The target was a DUF6036 domain-containing protein from Bacteria division WOR-3.

Target sequence: MKIQDIIKALNEEGVTYAVIGGVAVVLYGYVRFTKDIDLIIDFSETNVRRLISALSRLQFQPGVPVNPMDIADAAKRQEWIQEKNAQVVTFYNPHSQLLQIDILLTKSLSEVKTIKQQIDDLEICVVDYDDLIAMKKAVGRPTDLIDVEKLEQIKDA

Starting binder sequence: QSFFFFAEVGENAELVIRLAERKLEERMRERERRGGDSEEGREEKEEEEIFAFFLRIIKNKGLDRFYFVAVFQ

A model of the two together, with the target as the first chain:
């Protein structure tokens, strides 16, 4: 399973998404190993249906026993955030050794700026640089702050 | 199972990319020589595909400066 296959499936199904997290860090020039594909999405029922269709084509399934259409339900998302302290819904493929797909629950795509990048023949929607930095600083784990440091050094050069 | 190299690439990105590509190819040949159907071999193949994509990103963007940390086992 390749990251390109996941992005291609999202694009083919017409999913409204942006890449965040570690792969976004790579897209801005800090190449380090990351195996999670972190996504921020539009939570409309139509878009969540398209997302589930794309993930199902690739045999990705929820890592916990939830109805994945509940991602579109704001009350269900708030219940997961508040009562389960959940930040993401994780999807995994039993035939993939490394890759998982994390859907961010705490923020909607409408709350961030996005850009499109072209890598070979693949179009990738990714969070804007400034919003990526802001998101990393807000989370503030040691790995997030290293990501910020390296990205800022690249930009300052 | 992993090796690391860390590079600040702002001074010779083309050379670092070529070295990274050579290291990736060497690992792919070694995995294929072992008959890579083990759980470890399948995991190694996925890692290699992830890093191959990251190298495509760097080459497509033409970055004069980037940081590169490769993890191979």
């Amino acid at each position: 399973m390749k990251i390109q296959d996941i992005i291609k499936a999202l694009n083919e199904e017409g999913v409204t998404y942006a890449v965040i997290g570690g792969v976004a860090v790579v897209l801005y020039g800090y190449v380090r190993f990351t195996k999670d594909i972190d996504l921020i999405i539009d939570f409309s029922e139509t878009n969540v249906r398209r997302l589930i269709s794309a993930l199902s084509r690739l045999q990705f399934q929820p890592g916990v026993p939830v109805n994945p259409m509940d991602i579109a339900d704001a009350a269900k998302r708030q219940e997961w955030i508040q009562e389960k302290n959940a930040q993401v819904v994780t999807f995994y493929n039993p035939h993939s050794q490394l890759l998982q797909i994390d859907i961010l629950l705490t923020k909607s795509l409408s709350e961030v700026k996005t850009i499109k990048q072209q890598i070979d023949d693949l179009e990738i929607c990714v969070v804007d640089y400034d919003d990526l930095i802001a998101m990393k600083k807000a989370v503030g784990r040691p790995t997030d702050l290293i990501d910020v440091e390296k990205l800022e050094q690249i930009k300052d050069a | 199972q992993s090796f690391f190299f860390f590079a600040e690439v702002g001074e010779n990105a083309e050379l670092v990319i070529r070295l990274a590509e050579r290291k990736l190819e060497e690992r792919m040949r070694e995995r294929e020589r072992r008959g890579g159907d083990s759980e470890e071999g399948r995991e190694e193949k996925e890692e290699e595909e992830i890093f191959a994509f990251f190298l495509r990103i760097i080459k497509n963007k033409g970055l004069d400066r980037f940081y590169f940390v490769a993890v191979f086992q």

All structures and binding changes described here came from computational prediction, and none was measured.

The first design combined Glu46→Val and Val69→Phe in the binder, and its predicted binding was weaker than that of the starting sequence, which remained the reference. From the binder's second helix, Glu46 had hydrogen-bonded to target Ser96 and the backbone of Gln97 and Leu98. Valine, which has no polar side chain, kept only a contact with Leu98, and binder Glu43 also lost its hold on this loop. In the second strand, Phe69 added packing against target Arg32, apparently too little to compensate.

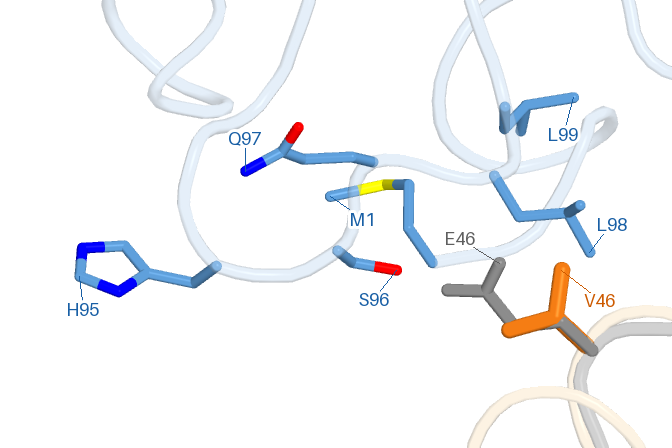
Glu46→Val is shown beside target Ser96, Gln97 and Leu98, with the old side chain in gray, the new one in orange and target residues in blue. In every panel, a dashed line is a polar contact in that particular model; the description keeps to bonds found in a majority of the models.

Phe6→Trp, Glu46→Asp and Phe51→Asn together gave a much poorer predicted binder. The shorter aspartate still bonded to target Ser96 and reached the backbone of Met1, but no longer that of Gln97 and Leu98. Further along the helix, Asn51 gave up the packing against target Phe33, as did its neighbor Ile50. Either loss could have contributed, whereas position 6, in the first strand, had no consistent target contact with either side chain.

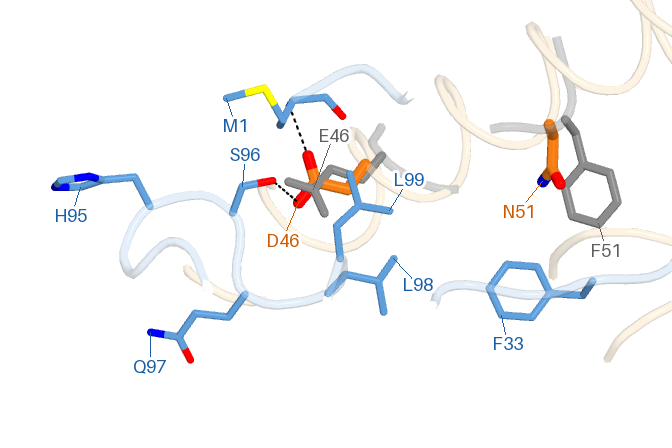
Glu46→Asp and Phe51→Asn are shown with target Met1, Phe33 and the loop from His95 to Leu99.

The combination of Ile57→Leu, Asn60→Gln and Phe66→Val was computed to be highly unfavorable. In the reference helix, Ile57 lay against target Leu27 and Ile119, and Asn60 hydrogen-bonded to the side chain and backbone of target Asp120. Phe66, in the second strand, covered target Gly29. The variant could not be placed reliably on the target, so no new contacts were available to explain the decline.

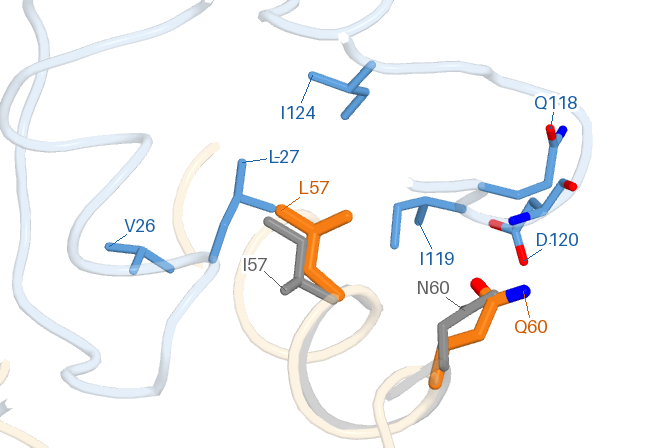
Asn60→Gln and Ile57→Leu appear with target Leu27, Ile119 and Asp120.

Phe51→Val with Tyr67→Phe left predicted binding essentially unchanged, and the reference was kept. Val51 only grazed target Phe33. In the second strand, Phe67 lost the tyrosine's hydrogen bond to target Gln153 but preserved the backbone pairing with Gly29 and Val31 and the packing against Tyr30, Lys150, Gln153 and Ile154. The hydroxyl therefore seemed dispensable, although gains elsewhere, including a backbone bond from binder Val69 to target Phe33, may have offset some losses.

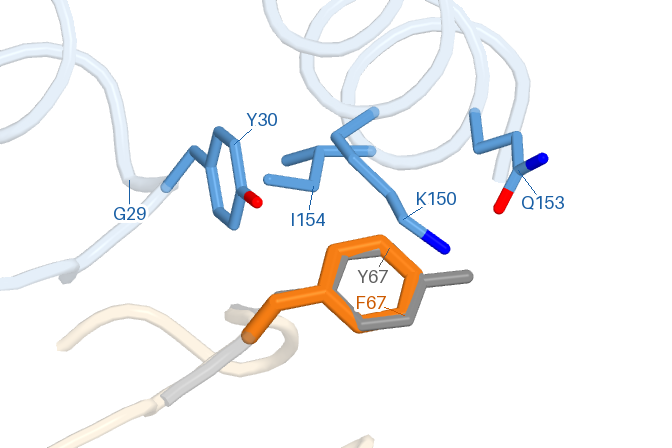
Tyr67→Phe is shown among target Tyr30, Lys150, Gln153 and Ile154.

Lys61→Leu and Phe68→Ile were jointly predicted to boost binding, and this design became the reference. Near the end of the helix, Lys61 had hydrogen-bonded to target Gln117 and the backbone of Leu27, whereas leucine only brushed that area. Ile68 retained the strand's contact with target Val31, and binder Ile58 gained one with target Gly29. The contacts did not readily explain the gain, though leucine may have avoided the cost of partly burying a charge.

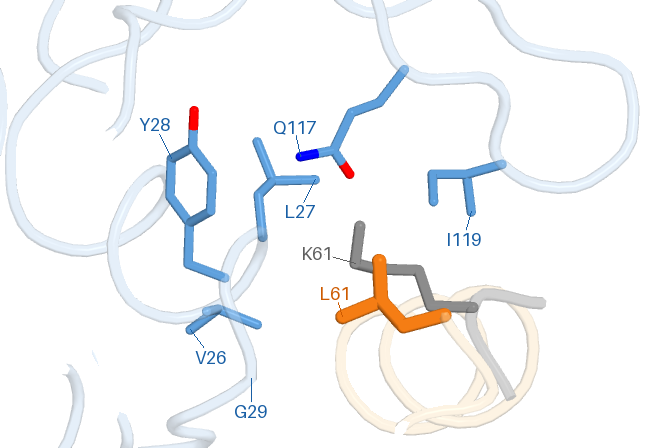
Lys61→Leu is shown near target Leu27, Tyr28, Gly29 and Gln117.

With Arg56→His and Leu63→Arg, predicted binding was weaker. The salt bridge from helix residue Arg56 to target Asp120 gave way to a hydrogen bond and packing from histidine, and binder Asn60 lost its bonds to the same aspartate. Loop position 63 made only glancing contact before and after. A looser grip on Asp120 was thus a plausible cause, although the substitutions were not tested separately.

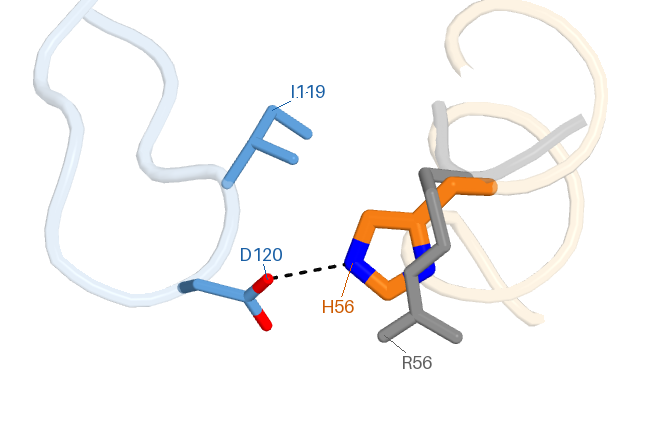
Arg56→His appears beside target Ile119 and Asp120.

A design carrying Phe53→Tyr and Leu61→Phe was a far poorer predicted binder. Phe53 had rested against target Ile3, Gln4 and Leu122, a largely nonpolar patch where an added hydroxyl might be hard to accommodate. The larger ring at position 61 might also have crowded the target near Leu27. Both ideas remained conjecture, since no dependable binding geometry emerged.

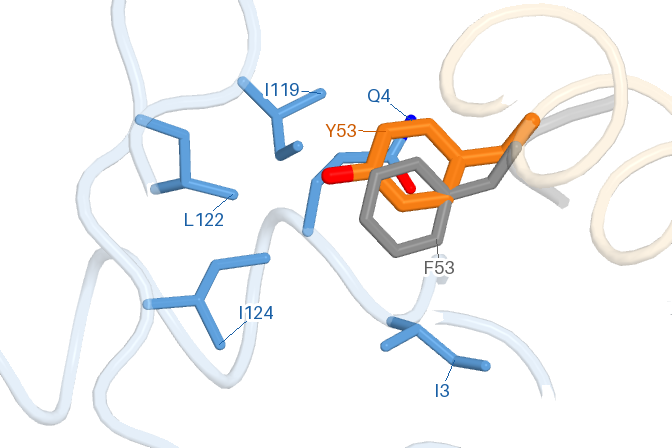
Phe53→Tyr is shown with target Ile3, Gln4 and Leu122.

Phe6→Asp together with Tyr67→Thr was predicted to diminish binding sharply. Threonine maintained the backbone bonds to target Gly29 and Val31 and still touched Tyr30, but lost the contacts with Lys150, Gln153 and Ile154. Asp6 formed a salt bridge with target Lys150, which Phe6 had scarcely reached, yet this did not rescue the design. The result suggested that strand pairing needed the support of a ring spanning the gap to the target helix.

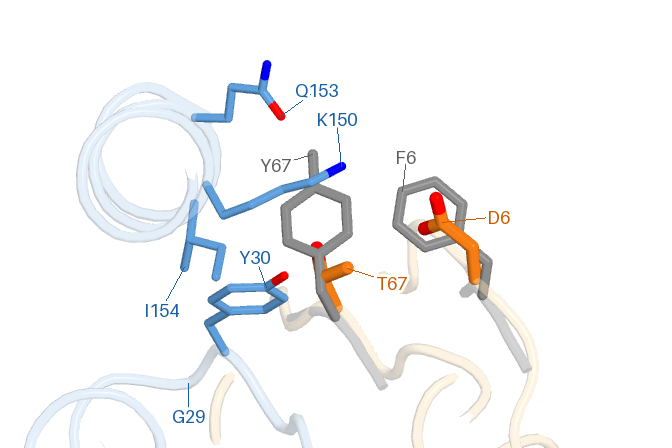
Tyr67→Thr and Phe6→Asp are shown with target Tyr30, Lys150, Gln153 and Ile154.

Predicted binding was also much weaker after Ile58→Leu and Leu61→Glu. Ile58 had fitted against target Gly29 and Val31, and leucine's different branching may have suited that surface less well. Glutamate at position 61 would have brought a negative charge near the target backbone that lysine once bonded to. The variant's placement was too uncertain to confirm either explanation.

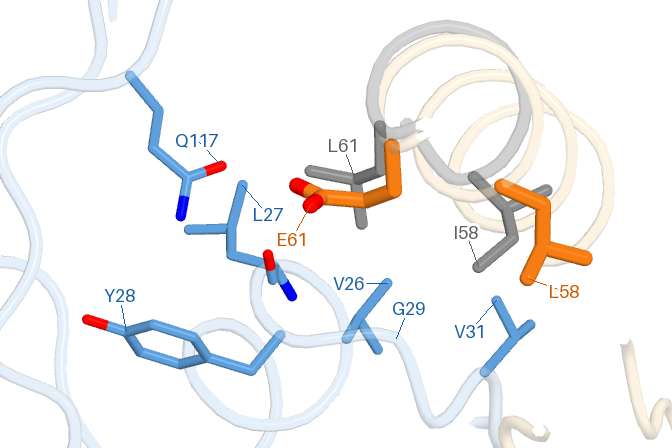
Leu61→Glu and Ile58→Leu are shown near target Leu27, Gly29, Val31 and Gln117, with the variant superimposed on the reference pose.

The pairing of Glu47→Lys with Phe66→Leu was computed to be strongly unfavorable. Glu47, in the helix, had touched target Phe33 and Leu98, and lysine kept only Leu98. Leu66 no longer covered target Gly29, and the backbone bond from binder Tyr67 to that glycine disappeared too. Because glycine leaves its backbone exposed, a broad side chain lying over it may have helped secure the strand pairing.

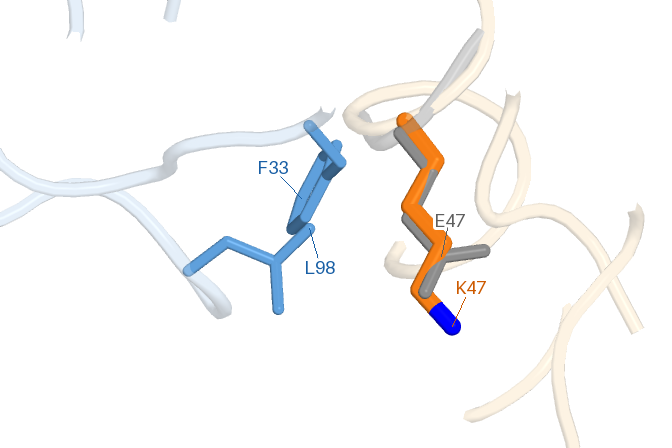
Glu47→Lys appears with target Phe33 and Leu98.

Glu39→Asn and Phe53→Tyr produced a much poorer predicted binder, with no well-defined position on the target. Glu39, early in the second helix, had only skimmed target Gln97, while Phe53 had been well seated against target Ile3, Gln4 and Leu122. Tyr53 had now accompanied a large decline with two different partners, which implicated its hydroxyl without isolating the effect.

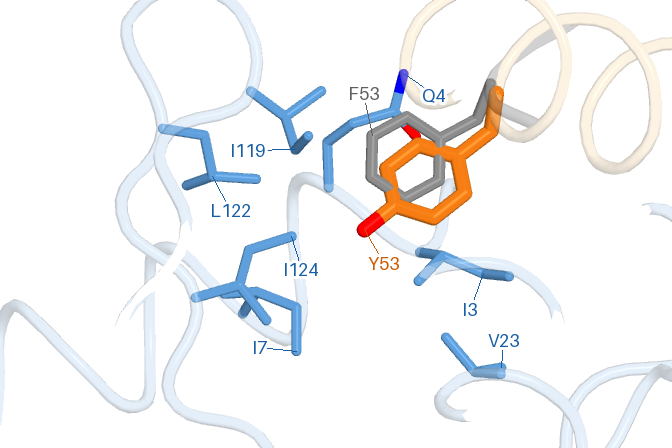
Phe53→Tyr is shown among target Ile3, Gln4, Leu122 and Ile124, with the variant overlaid on the reference pose.

Glu43→Ile, Tyr67→Phe and Val69→Glu made predicted binding stronger, and all three entered the reference. Ile43 lay against target Gln97 and Leu98 as glutamate had, but offered a nonpolar surface. Phe67 again preserved the ring's packing without the bond to target Gln153. Glu69 kept the backbone pairing with target Val31 and added a hydrogen bond to Tyr30. Since Phe67 had earlier appeared in a neutral design, positions 43 and 69 were the likelier sources of the gain.

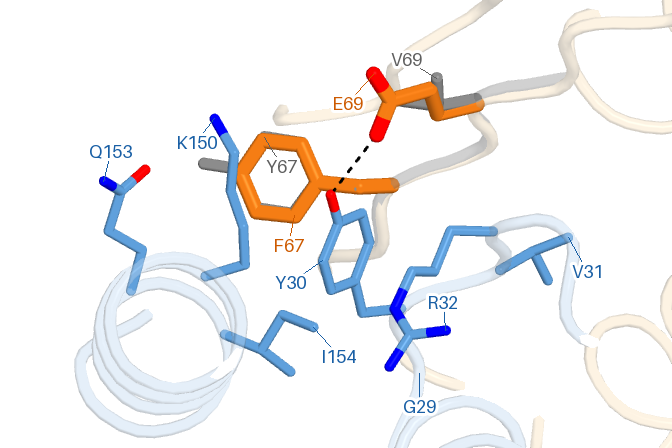
Tyr67→Phe and Val69→Glu are shown with target Tyr30, Val31, Lys150 and Gln153.

Introducing Arg56→Phe, Phe66→His and Phe67→Met was predicted to diminish binding greatly. These substitutions removed the charge that paired with target Asp120, made the ring over Gly29 more polar and replaced the ring beside Tyr30 and Ile154 with a flexible chain. No trustworthy arrangement of the complex was obtained, so the loss could not be apportioned.

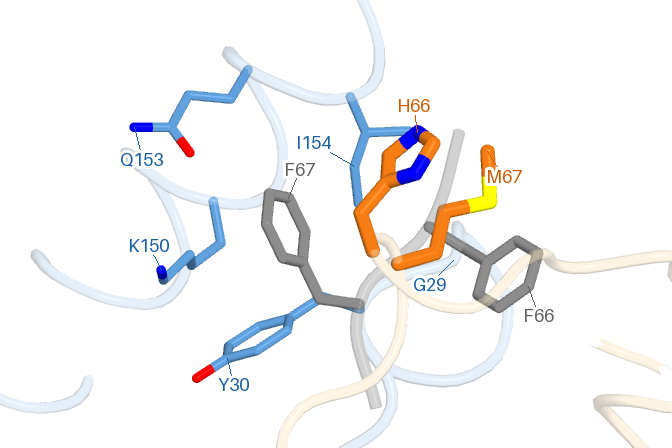
Phe67→Met and Phe66→His appear with target Gly29, Tyr30, Lys150 and Ile154.

The design with Phe51→Leu, Ile58→Glu and Phe66→Met had far weaker predicted binding. Its contacts revealed little about why: position 51 shifted from target Val31 to Phe33, Met66 still covered target Gly29, and Glu58 touched target Gly29 and Val31 just as isoleucine had. One possibility was the cost of stripping water from a carboxylate held against a nonpolar surface.

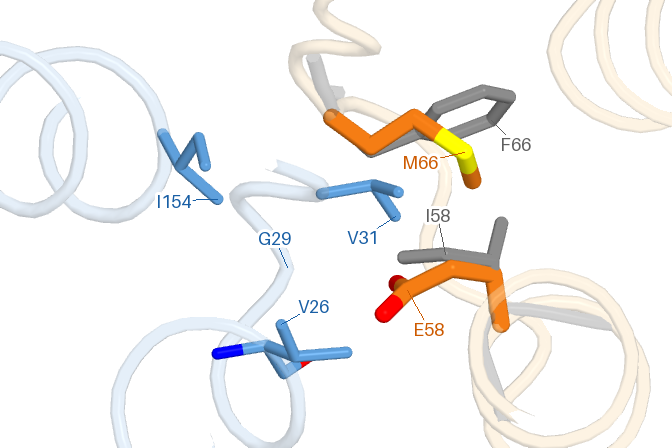
Ile58→Glu and Phe66→Met are shown near target Val26, Gly29 and Val31.

Glu46→Ile combined with Glu49→Arg was computed to be unfavorable. Like valine before it, Ile46 touched target Leu98 but lost the hydrogen bonds to the Ser96 loop, and binder Ile43 and Glu47 also lost their contacts with that loop. Arg49 only brushed target Met1 and Lys2, where glutamate had rested against Lys2. Repulsion between like charges may have added to the cost of the missing bonds.

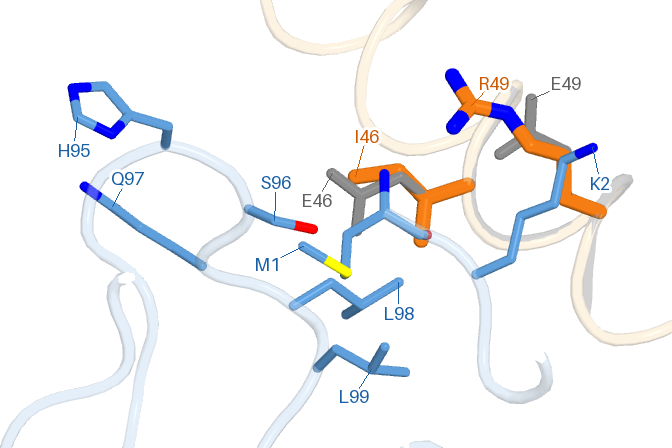
Glu46→Ile and Glu49→Arg are shown with target Lys2, Ser96, Gln97 and Leu98.

Arg56→Tyr and Leu63→Tyr yielded a poorer predicted binder. Tyr63 made more contact than leucine had, lying along target Leu27, Tyr28 and Gly29 and bonding to the Leu27 backbone. Tyr56 touched target Ile119 and hydrogen-bonded to Asp120, but could not form the salt bridge. As in the His56 design, the charge pair may have been worth more than the contacts that replaced it.

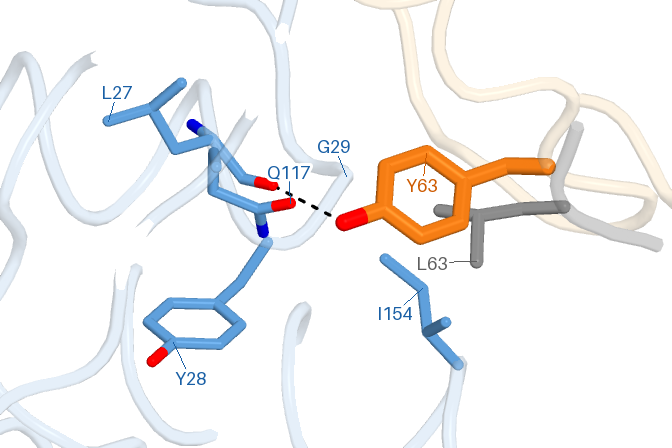
Leu63→Tyr appears beside target Leu27, Tyr28 and Gly29.

Together, Ile58→Met, Asn60→Lys and Phe67→Asn were predicted to diminish binding severely. Met58 kept target Val31 but lost Gly29, and Lys60 lost the hydrogen bonds to target Asp120 despite its complementary charge. Asn67 preserved the strand pairing and bonded to the backbone of target Lys150, but no longer packed against Gln153 or Ile154. This echoed the Thr67 design, although all three substitutions could have contributed.

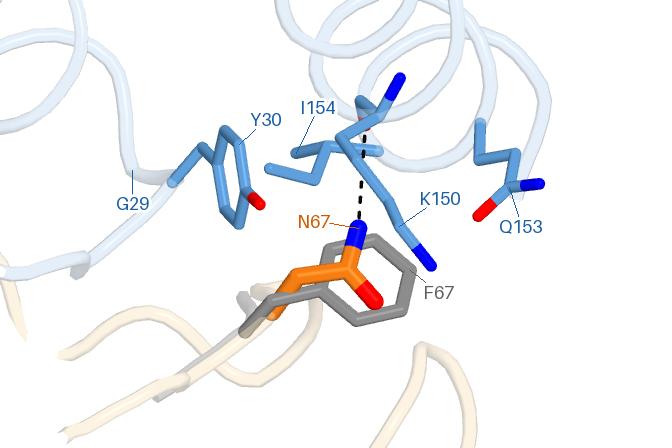
Phe67→Asn is shown among target Tyr30, Lys150, Gln153 and Ile154.

Val9→Pro and Arg65→Asn, both in binder loops, gave a better predicted binder that became the reference. Pro9 lightly touched target Ile154 and Ala157, where valine had made no lasting contact. Asn65 kept target Ala157 but gave up arginine's contact with Ile154 and its bond to the Gln153 backbone. Elsewhere, binder Glu69 gained packing against target Tyr30 and a salt bridge with Lys150, and binder Phe72 met target Phe33. The loop substitutions may therefore have acted indirectly, by adjusting how the second strand sat.

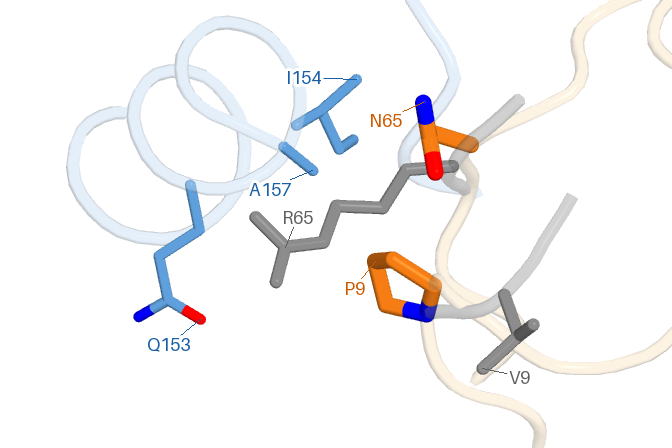
Arg65→Asn and Val9→Pro are shown with target Gln153, Ile154 and Ala157.

This design was the best overall, with far stronger predicted binding than the starting binder and a confidently modelled interface. It carried Val9→Pro, Glu43→Ile, Lys61→Leu, Arg65→Asn, Tyr67→Phe, Phe68→Ile and Val69→Glu.

Final binder sequence: QSFFFFAEPGENAELVIRLAERKLEERMRERERRGGDSEEGRIEKEEEEIFAFFLRIIKNLGLDNFFIEAVFQ

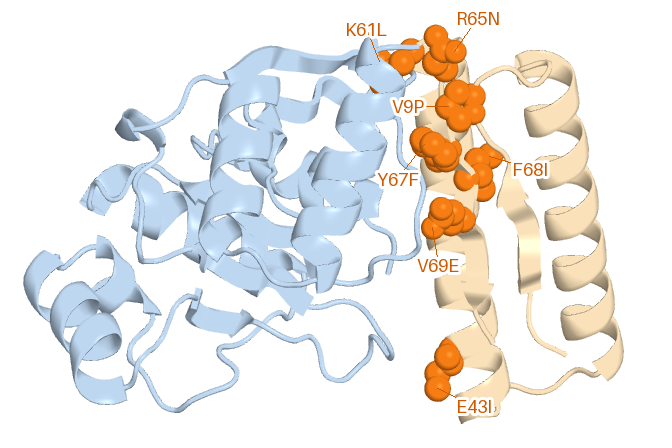
The whole final complex is shown with the target in pale blue, the binder in pale orange and the side chains that differ from the start as orange spheres.

Taken together, the predictions favored a binder that presented a helix with a nonpolar central face and a polar anchor on either side. Binder Ile50, Phe53, Phe54, Ile57 and Ile58 covered a target surface that included Ile3, Val26, Leu27, Val31, Phe33, Ile119 and Leu122. On one side, binder Glu46 hydrogen-bonded to the target's Ser96 loop, and on the other, binder Arg56 and Asn60 held target Asp120. Aliphatic residues at positions 43 and 61 featured in improved designs.

Beside the helix, the predictions favored a strand paired with the backbone of target Gly29 and Val31. Its preferred side chains were phenylalanine at 66, an aromatic ring at 67 with no need for a hydroxyl, a nonpolar group at 68, and glutamate at 69 within reach of target Tyr30 and Lys150. Proline at 9 and asparagine at 65 appeared to support this arrangement.

Because substitutions always came in groups, the features to avoid were inferred rather than isolated. Predicted binding fell in designs with a shorter or nonpolar residue at 46, tyrosine at 53, an aromatic or acidic residue at 61, a nonaromatic residue at 67, or any tested replacement of Arg56, Ile58, Asn60 or Phe66. New contacts at the rim did not make up for losing these anchors and closely fitted side chains.